# Designing a nanobody against a DUF465 domain-containing protein

The target is a DUF465 domain-containing protein from Adhaeribacter.

Target sequence: MDKHAKLKELREHLAAFEEETQENNREVAAICQRMLDGKVYGDEANVISQKNSRLKSLEELKIKKRREIKEVESSLQQPLFKS

Starting nanobody, numbered sequentially along the chain: EVQLVESGGGLVQPGGSLRLSCAASDYTGSAPYMGWYRQAPGKGREFVAAILSNGNTEYADSVKGRFTISRDNSKNTVYLQMNSLRAEDTAVYYCAALISKYNALLYWGQGTQVTVSS

Predicted structure:
């Protein structure tokens, strides 16, 4: 795979993880607010726990993806190439 | 760090009663939400009862009229009085607490076993 095409793919994956992180954070905040308002009486603590677990996994995935991106970026800066 | 410690579990005959307690350690505020959940072998963890810092309560339909949740705000302790126990109430019971004013800081206890058997 062309290194520029690989870099685009990696950045798209990272952006998707960032979007999922934001969505999960919004969902957790909404659930917590409903619990504090006394409007919920179900599985909310389980749902929050599952989303928090996914948020931890997403953080690890983003870290790995950022490292992969840096590795490809470094390989594009050959000693004989200057911009 | 906040820790939740459950106690009061045990073995009881059908129709019996148990009282569970959950104390929050290393926390001096009033938790906005405290609740009880339970998990039977091979099943997901299910909601049992919850109480807010303002005293409002909610119960799962399966326990209404038999279980009563209460709290002692001076001790950051929540209780679950379980009456008319049935075999299907057999599970590990977990305490949950929402601690942070900002949300998302939800803590779980390690669980206490309740077994209803003749």
């Amino acid at each position: 795979m062309d290194k520029h095409a690989k870099l685009k793919e990696l950045r798209e994956h990272l952006a998707a993880f960032e979007e999922e992180t934001q969505e999960n954070n919004r969902e957790v905040a909404a659930i917590c607010q409903r619990m504090l308002d006394g409007k919920v009486y179900g599985d909310e603590a389980n749902v929050i726990s599952q989303k928090n677990s996914r948020l931890k996994s997403l953080e690890e995935l983003k870290i790995k993806k950022r490292r992969e991106i840096k590795e490809v970026e470094s390989s594009l800066q050959q000693p004989l190439f200057k911009s | 760090e906040v820790q939740l410690v459950e106690s009061g579990g045990g073995l009881v005959q059908p129709g019996g009663s148990l009282r569970l307690s959950c104390a929050a350690s290393d926390y001096t505020g009033s938790a906005p939400y405290m609740g009880w959940y339970r998990q039977a072998p091979g099943k997901g963890r299910e909601f049992v009862a919850a109480i807010l810092s303002n005293g409002n309560t909610e119960y799962a339909d399966s326990v209404k009229g038999r279980f009563t949740i209460s709290r002692d705000n001076s001790k950051n302790t929540v209780y679950l009085q379980m009456n008319s126990l049935r075999a299907e109430d057999t599970a590990v019971y977990y305490c949950a607490a929402l601690i942070s004013k900002y949300n998302a800081l939800l803590y779980w206890g390690q669980g206490t076993q309740v077994t209803v058997s003749s």

All structures here, and all judgments of whether a mutation strengthens, weakens or maintains binding, come from computation rather than measurement.

Trial 1. Leu98Tyr, Ala104Ile and Leu106Gly, all in the nanobody's CDR3 loop, are expected to hurt binding badly. In the starting design, Leu98 rests against the target's Leu36, Leu106 covers its Ala45 and Ile48, and Ala104 grazes its Val28, Cys32 and Asn52. The variant has no reliable predicted pose, so its contacts cannot be read. Glycine removes a hydrophobic side chain and the other mutations add bulk, and either change could be costly. The starting design is kept.

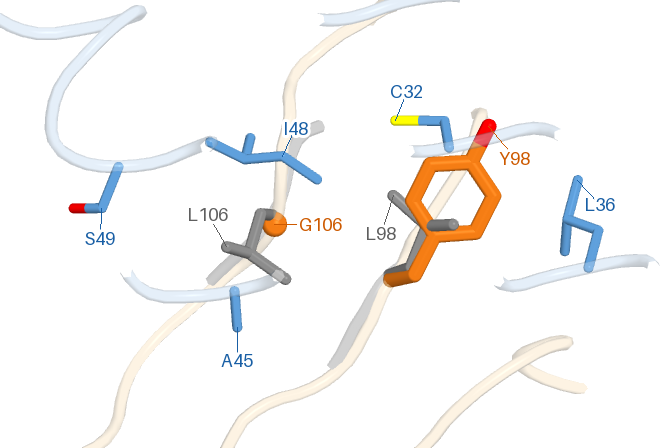
Leu98Tyr and Leu106Gly are laid onto the earlier pose near target Leu36, Ala45 and Ile48, with old side chains gray, new ones orange and target residues blue. Here and below, any dashes link polar atoms that lie close in one sampled model; the text counts only contacts that most of the models share.

Trial 2. Ala104Pro, Leu105Trp and Leu106Ile are together expected to help. Pro104 settles against the target's Val28 and Cys32, which alanine only grazed. Trp105 lies against target Asn52, whereas leucine had no stable partner. Ile106 keeps target Ala45 and Ile48 and adds Ser49, and the backbones of Pro104 and Ile106 now hydrogen-bond to target Asn52. CDR3 seems to fit the helices more closely, though no single mutation can take the credit. This becomes the best design so far.

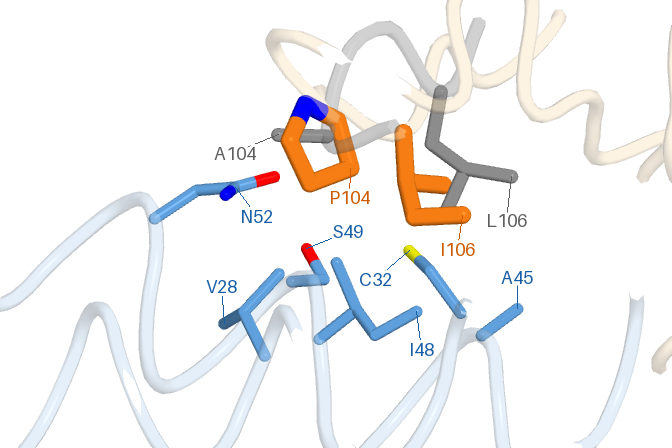
Leu106Ile and Ala104Pro are shown with target Val28, Cys32, Ala45, Ile48, Ser49 and Asn52.

Trial 3. Asn103Pro, also in CDR3, is expected to help. The asparagine has no lasting contact with the target, and the proline only brushes target Asn52, so contacts explain little. Proline restricts the backbone, and placing it beside Pro104 may hold the loop in a shape suited to binding. The mutation is carried forward.

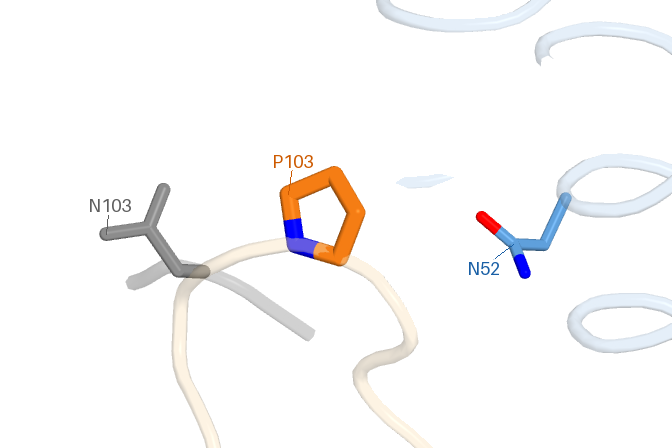
Asn103Pro is shown near target Asn52, with the old binder laid onto the new pose.

Trial 4. In CDR2, Leu52Pro is expected to hurt. The nanobody's Leu52 reaches the target's Met35 at the end of a helix, along with Gly38, Lys39 and Val40 beyond it, while proline holds none of them steadily. The nanobody's Asn56 also loses its hydrogen bond to the backbone of target Gly38, and its Glu58 leaves target Val40 and Tyr41. CDR2 appears to loosen its hold on the target's loop. Leucine stays.

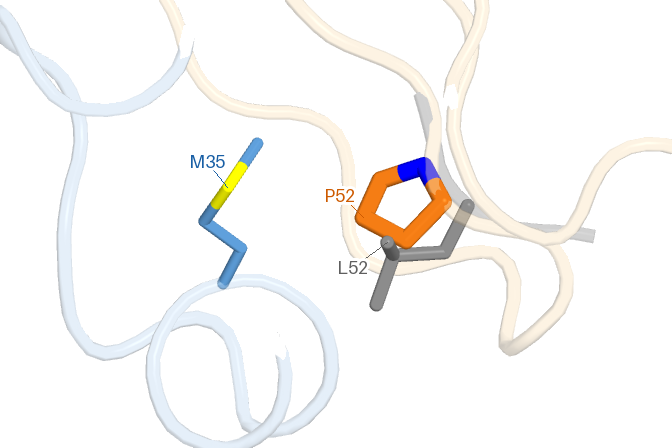
Leu52Pro is shown near target Met35, with the old binder laid onto the new pose.

Trial 5. Combining Tyr33Trp in CDR1, Leu52Pro in CDR2 and Ser100Leu in CDR3 is expected to help. Trp33 keeps the tyrosine's contacts with target Met35 and Ala45, but gives up Val40, Glu44 and a hydrogen bond to the Gly42 backbone. Pro52 only skims target Met35, Leu36 and Gly38. Leu100 lightly touches target Cys32 and Leu36, where serine made no stable contact, and the nanobody's Leu98 regains target Leu36.

Since Leu52Pro alone was unfavorable, Trp33, Leu100 or the combination presumably makes up for it, perhaps by trading loop contacts for better hydrophobic packing against the helix. All three mutations enter the best design so far.

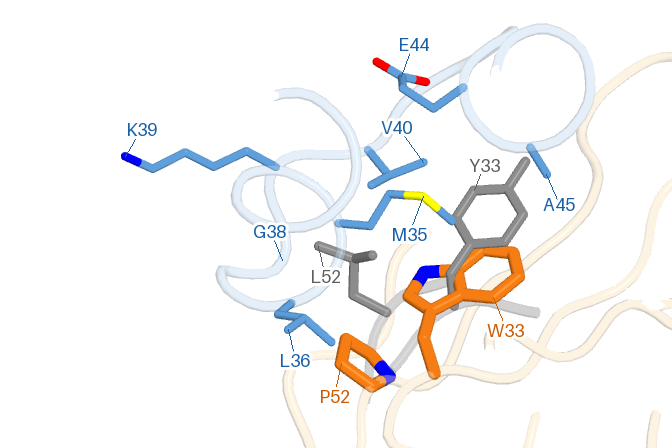
Tyr33Trp and Leu52Pro are shown with target Met35, Leu36, Gly38, Lys39, Val40, Glu44 and Ala45.

Trial 6. The CDR3 mutations Leu100Tyr, Pro104Tyr and Ile106His are expected to hurt severely. No dependable pose emerges. The original residues meet a largely nonpolar surface: Leu100 near target Cys32 and Leu36, Pro104 against Val28 and Cys32, and Ile106 against Ala45, Ile48 and Ser49. Aromatic rings with polar groups may be too bulky or too polar here, but their effects cannot be separated. The variant is dropped.

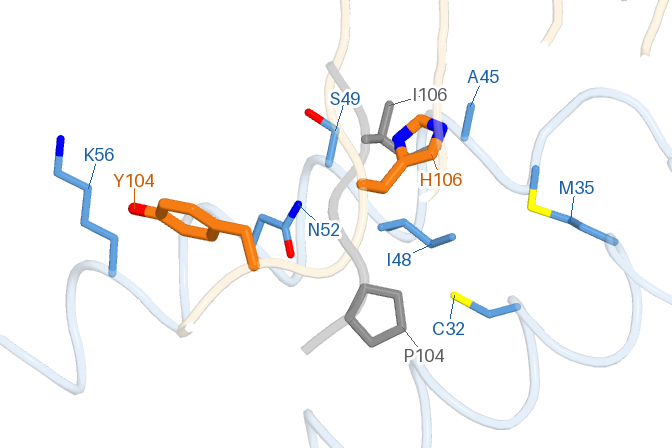
Ile106His and Pro104Tyr are shown with target Cys32, Met35, Ala45, Ile48, Ser49, Asn52 and Lys56.

Trial 7. Tyr102Asp is expected to leave binding about the same. This CDR3 tyrosine only grazes the target's Asn25, and aspartate finds no steady partner. That a large ring can give way to a small charged group suggests the side chain contributes little. With no clear gain, tyrosine is retained.

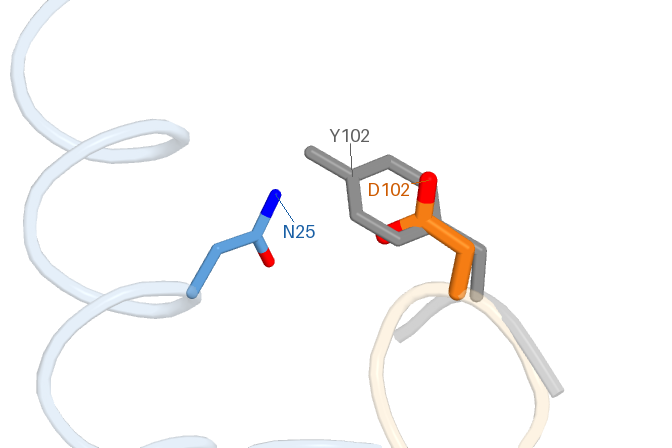
Tyr102Asp is shown with target Asn25.

Trial 8. Leu98Trp is expected to hurt a great deal. Both leucine and tryptophan sit against the target's Cys32 and Leu36, so the contacts do not explain the difference. A plausible reading is that the large, rigid indole fits poorly in a space that suits leucine. Leu98 remains.

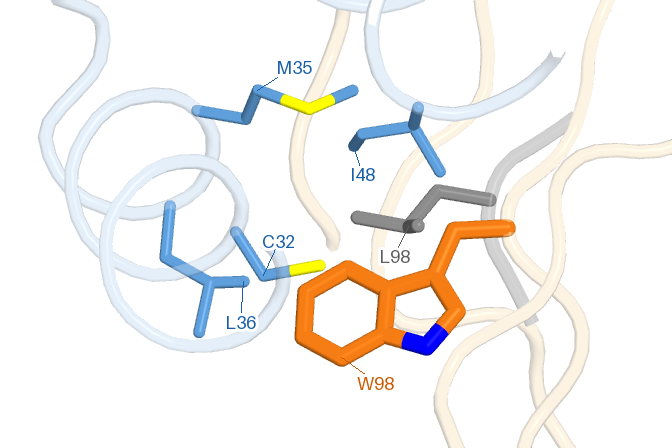
Leu98Trp is shown with target Cys32, Met35, Leu36 and Ile48.

Trial 9. At the same position, Leu98Phe is also expected to hurt markedly. Phenylalanine keeps target Cys32 and Leu36 and even adds Met35, a reminder that touching more of the target need not mean fitting it better. Both aromatic replacements are hydrophobic, so size and shape probably matter here as well as nonpolar character. Leucine is again kept.

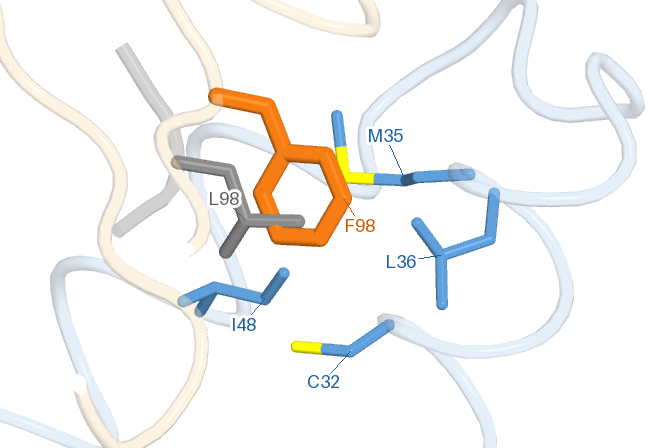
Leu98Phe is shown with target Cys32, Met35, Leu36 and Ile48.

Trial 10. Little change is expected from Asn54Ser and Glu58Asp in CDR2 together with Ile106Val in CDR3. Ser54 loses the asparagine's hydrogen bond to the backbone of target Leu36, and Asp58, like the glutamate, only skims the target's loop. Val106 gives up target Ser49 but keeps Ala45, Ile48 and the backbone hydrogen bond to Asn52, while the nanobody's Trp108 picks up target Asn46. Valine, branched and nonpolar like isoleucine, seems to preserve what matters. The best design so far is unchanged.

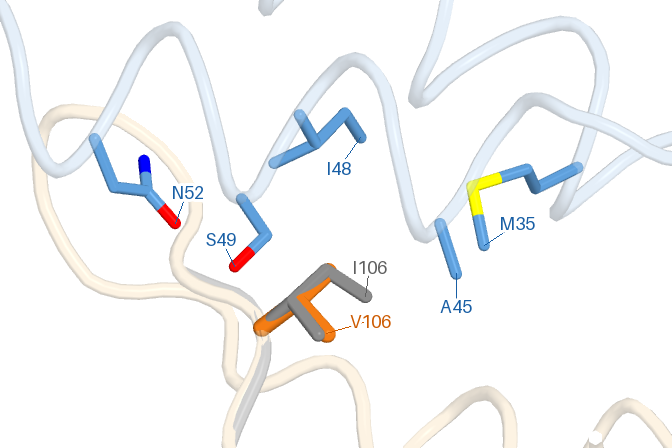
Ile106Val is shown with target Met35, Ala45, Ile48, Ser49 and Asn52.

Trial 11. Tyr102Asn is expected to make little difference. The faint contact with target Asn25 disappears, as it did with aspartate. Charged and neutral replacements behave alike, which supports the view that position 102 lies at the margin of the interface. Tyrosine stays.

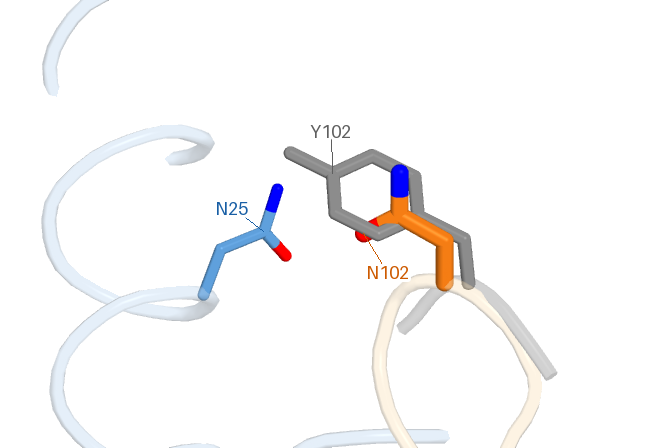
Tyr102Asn is shown with target Asn25.

Trial 12. Trp33Gln, Pro52Ser and Leu100Asp are expected to hurt substantially. Gln33 keeps target Met35 but loses Ala45, and neither Ser52 nor Asp100 maintains the light contacts of its predecessor. Although Pro104 gains target Ala29, the nanobody's Pro32 leaves target Leu36, and its framework Tyr37 loses hydrogen bonds to the backbones of target Gly42 and Ala45. Putting polar groups around the nonpolar Met35 and Leu36 probably unsettles the wider interface. None of the mutations is adopted.

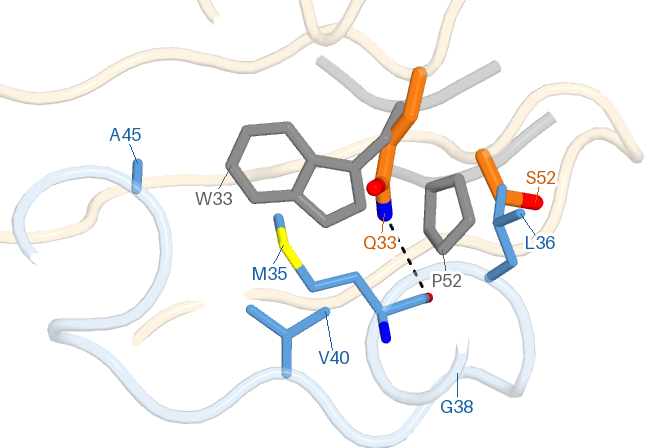
Trp33Gln and Pro52Ser are shown with target Met35, Leu36, Gly38, Val40 and Ala45.

Trial 13. With Pro52Ser, Pro103Asn and Trp105Arg, the combined effect is expected to hurt greatly. In the best design so far, Pro103 lies against target Asn25 and Leu55, and Trp105 spans target Asn52 and Lys56. Asn103 and Ser52 have no stable contacts, Arg105 keeps only target Asn52, and Leu98 loses target Leu36. Reversing the favorable Asn103Pro likely contributes, and arginine's positive charge may be unwelcome near target Lys56. The variant is set aside.

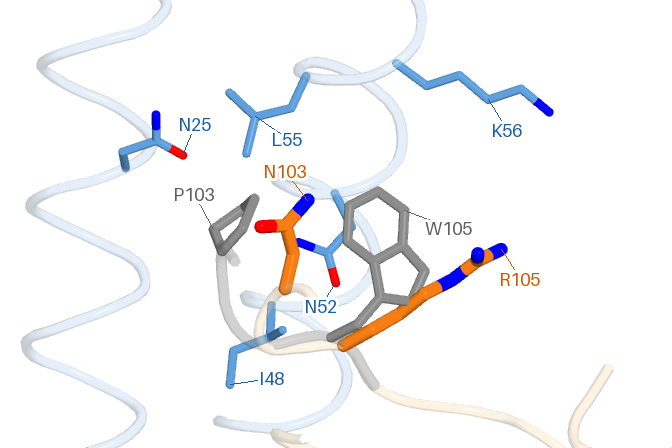
Trp105Arg and Pro103Asn are shown with target Asn25, Ile48, Asn52, Leu55 and Lys56.

Trial 14. Pro52Phe, Glu58Asp and Ile106Thr are expected to hurt considerably. Phe52 presses against target Met35 and Gly38, Asp58 meets target Tyr41, and Thr106 keeps the isoleucine's partners. However, the nanobody's Arg45 loses a hydrogen bond to target Asn46, and Leu98 loses target Leu36. Glu58Asp was tolerated in trial 10, so the likelier causes are a bulky ring shifting the binder or threonine's hydroxyl facing nonpolar Ala45 and Ile48 on the target. The best design so far stands.

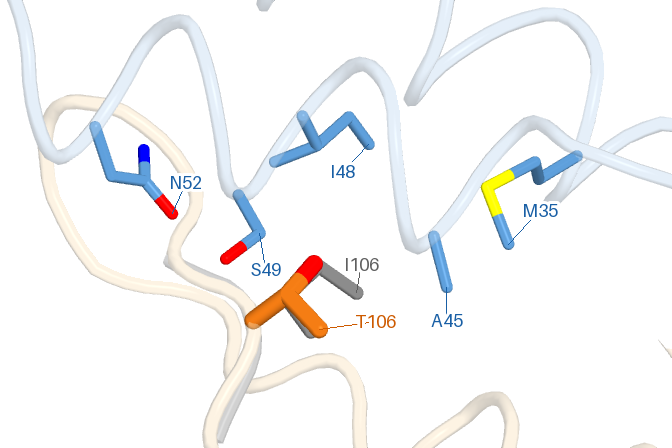
Ile106Thr is shown with target Met35, Ala45, Ile48, Ser49 and Asn52.

Trial 15. Leu98Ser, Tyr102His and Ile106Leu are expected to hurt heavily, and the variant cannot be placed on the target with confidence. Position 102 has tolerated other changes, and the starting design bound in the model with Leu106. Suspicion therefore falls mainly on Ser98, which is small and polar where leucine covers target Cys32 and Leu36, though this trial does not isolate it. Nothing is carried forward.

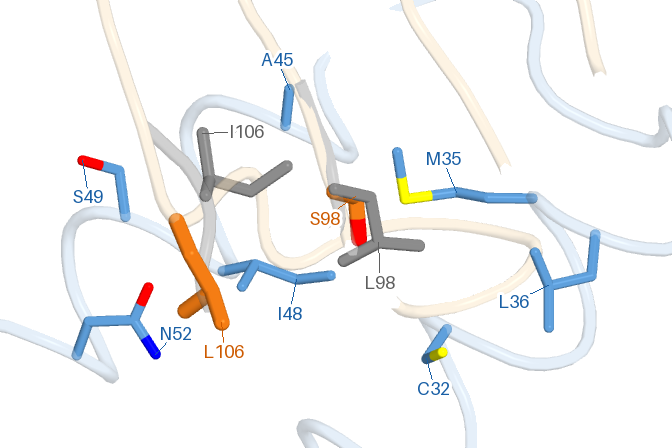
Ile106Leu and Leu98Ser are laid onto the earlier pose near target Cys32, Leu36, Ala45, Ile48 and Ser49.

Trial 16. On its own, Pro104Leu is expected to hurt sharply. Leucine touches target Asn52, but the backbone hydrogen bond to that residue is gone, as is the packing against target Val28 and Cys32. Proline's compact ring probably both fits this spot and sets the backbone in a way that a longer hydrophobic side chain cannot. Pro104 is retained.

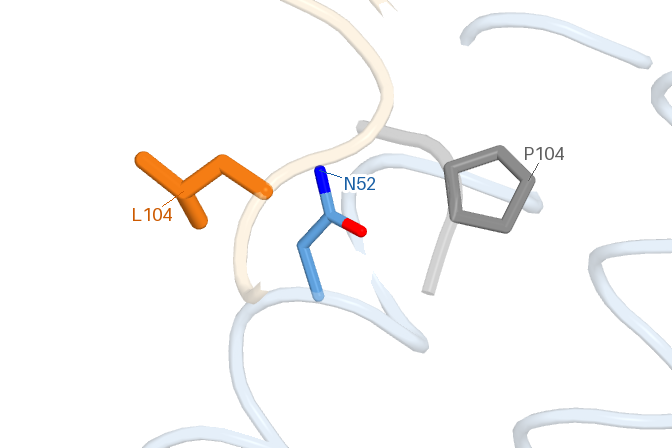
Pro104Leu is shown near target Asn52, with the old binder laid onto the new pose.

Trial 17. Leu98Lys is expected to hurt badly, leaving no trustworthy pose. Lysine would bring a positive charge to the nonpolar patch at target Cys32 and Leu36, where shedding water is likely to be costly. Leucine remains in place.

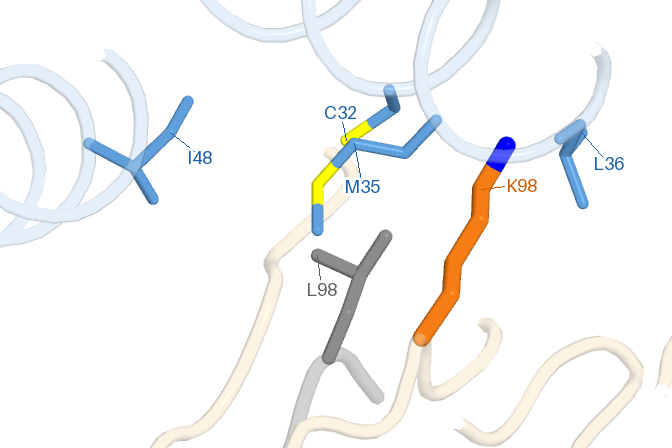
Leu98Lys is shown with target Cys32, Met35, Leu36 and Ile48.

The best design overall is the one from trial 5, carrying Tyr33Trp, Leu52Pro, Ser100Leu, Asn103Pro, Ala104Pro, Leu105Trp and Leu106Ile. It is predicted to bind far better than the starting nanobody, and its interface is modelled with confidence.

Final sequence: EVQLVESGGGLVQPGGSLRLSCAASDYTGSAPWMGWYRQAPGKGREFVAAIPSNGNTEYADSVKGRFTISRDNSKNTVYLQMNSLRAEDTAVYYCAALILKYPPWIYWGQGTQVTVSS

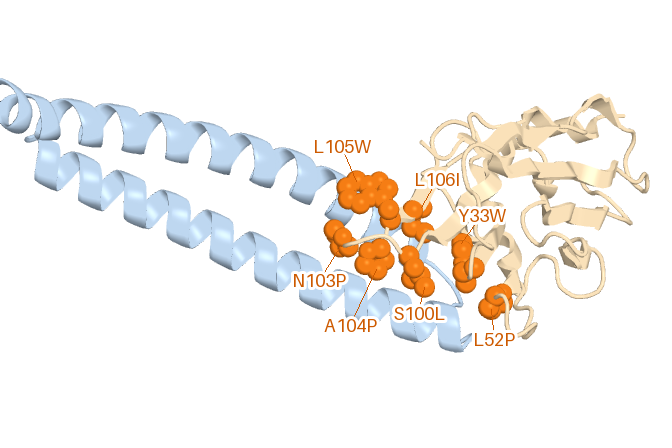
The whole final complex is shown with the target pale blue, the binder pale orange and side chains that differ from the start as orange spheres.

The predictions favor a binder that lays closely fitting nonpolar side chains against the target's helices. In CDR3, they favor leucine at 98 against target Cys32 and Leu36, proline at 103 against Asn25 and Leu55, and proline at 104 against Val28 and Cys32. Isoleucine at 106 covers target Ala45 and Ile48, and valine appears acceptable there. The backbone at 104 and 106 hydrogen-bonds to target Asn52. Tryptophans at 33, on target Met35 and Ala45, and at 105, on target Asn52 and Lys56, also belong to the favored design, as does Leu100, though none was tested alone.

The framework supplies contacts present from the start. The nanobody's Tyr37 hydrogen-bonds to the backbones of target Gly42 and Ala45, its Arg45 to target Asn46, and its Phe47 and Trp108 rest against target Gly42 and Ala45, respectively. Position 102, and apparently 54 and 58, leave room for variation.

The predictions most clearly disfavor aromatic rings or lysine at 98, leucine at 104, and proline at 52 without its accompanying mutations. From combined mutations, they also suggest avoiding polar replacements at 33, 100 and 106, where the binder faces the target's nonpolar surface.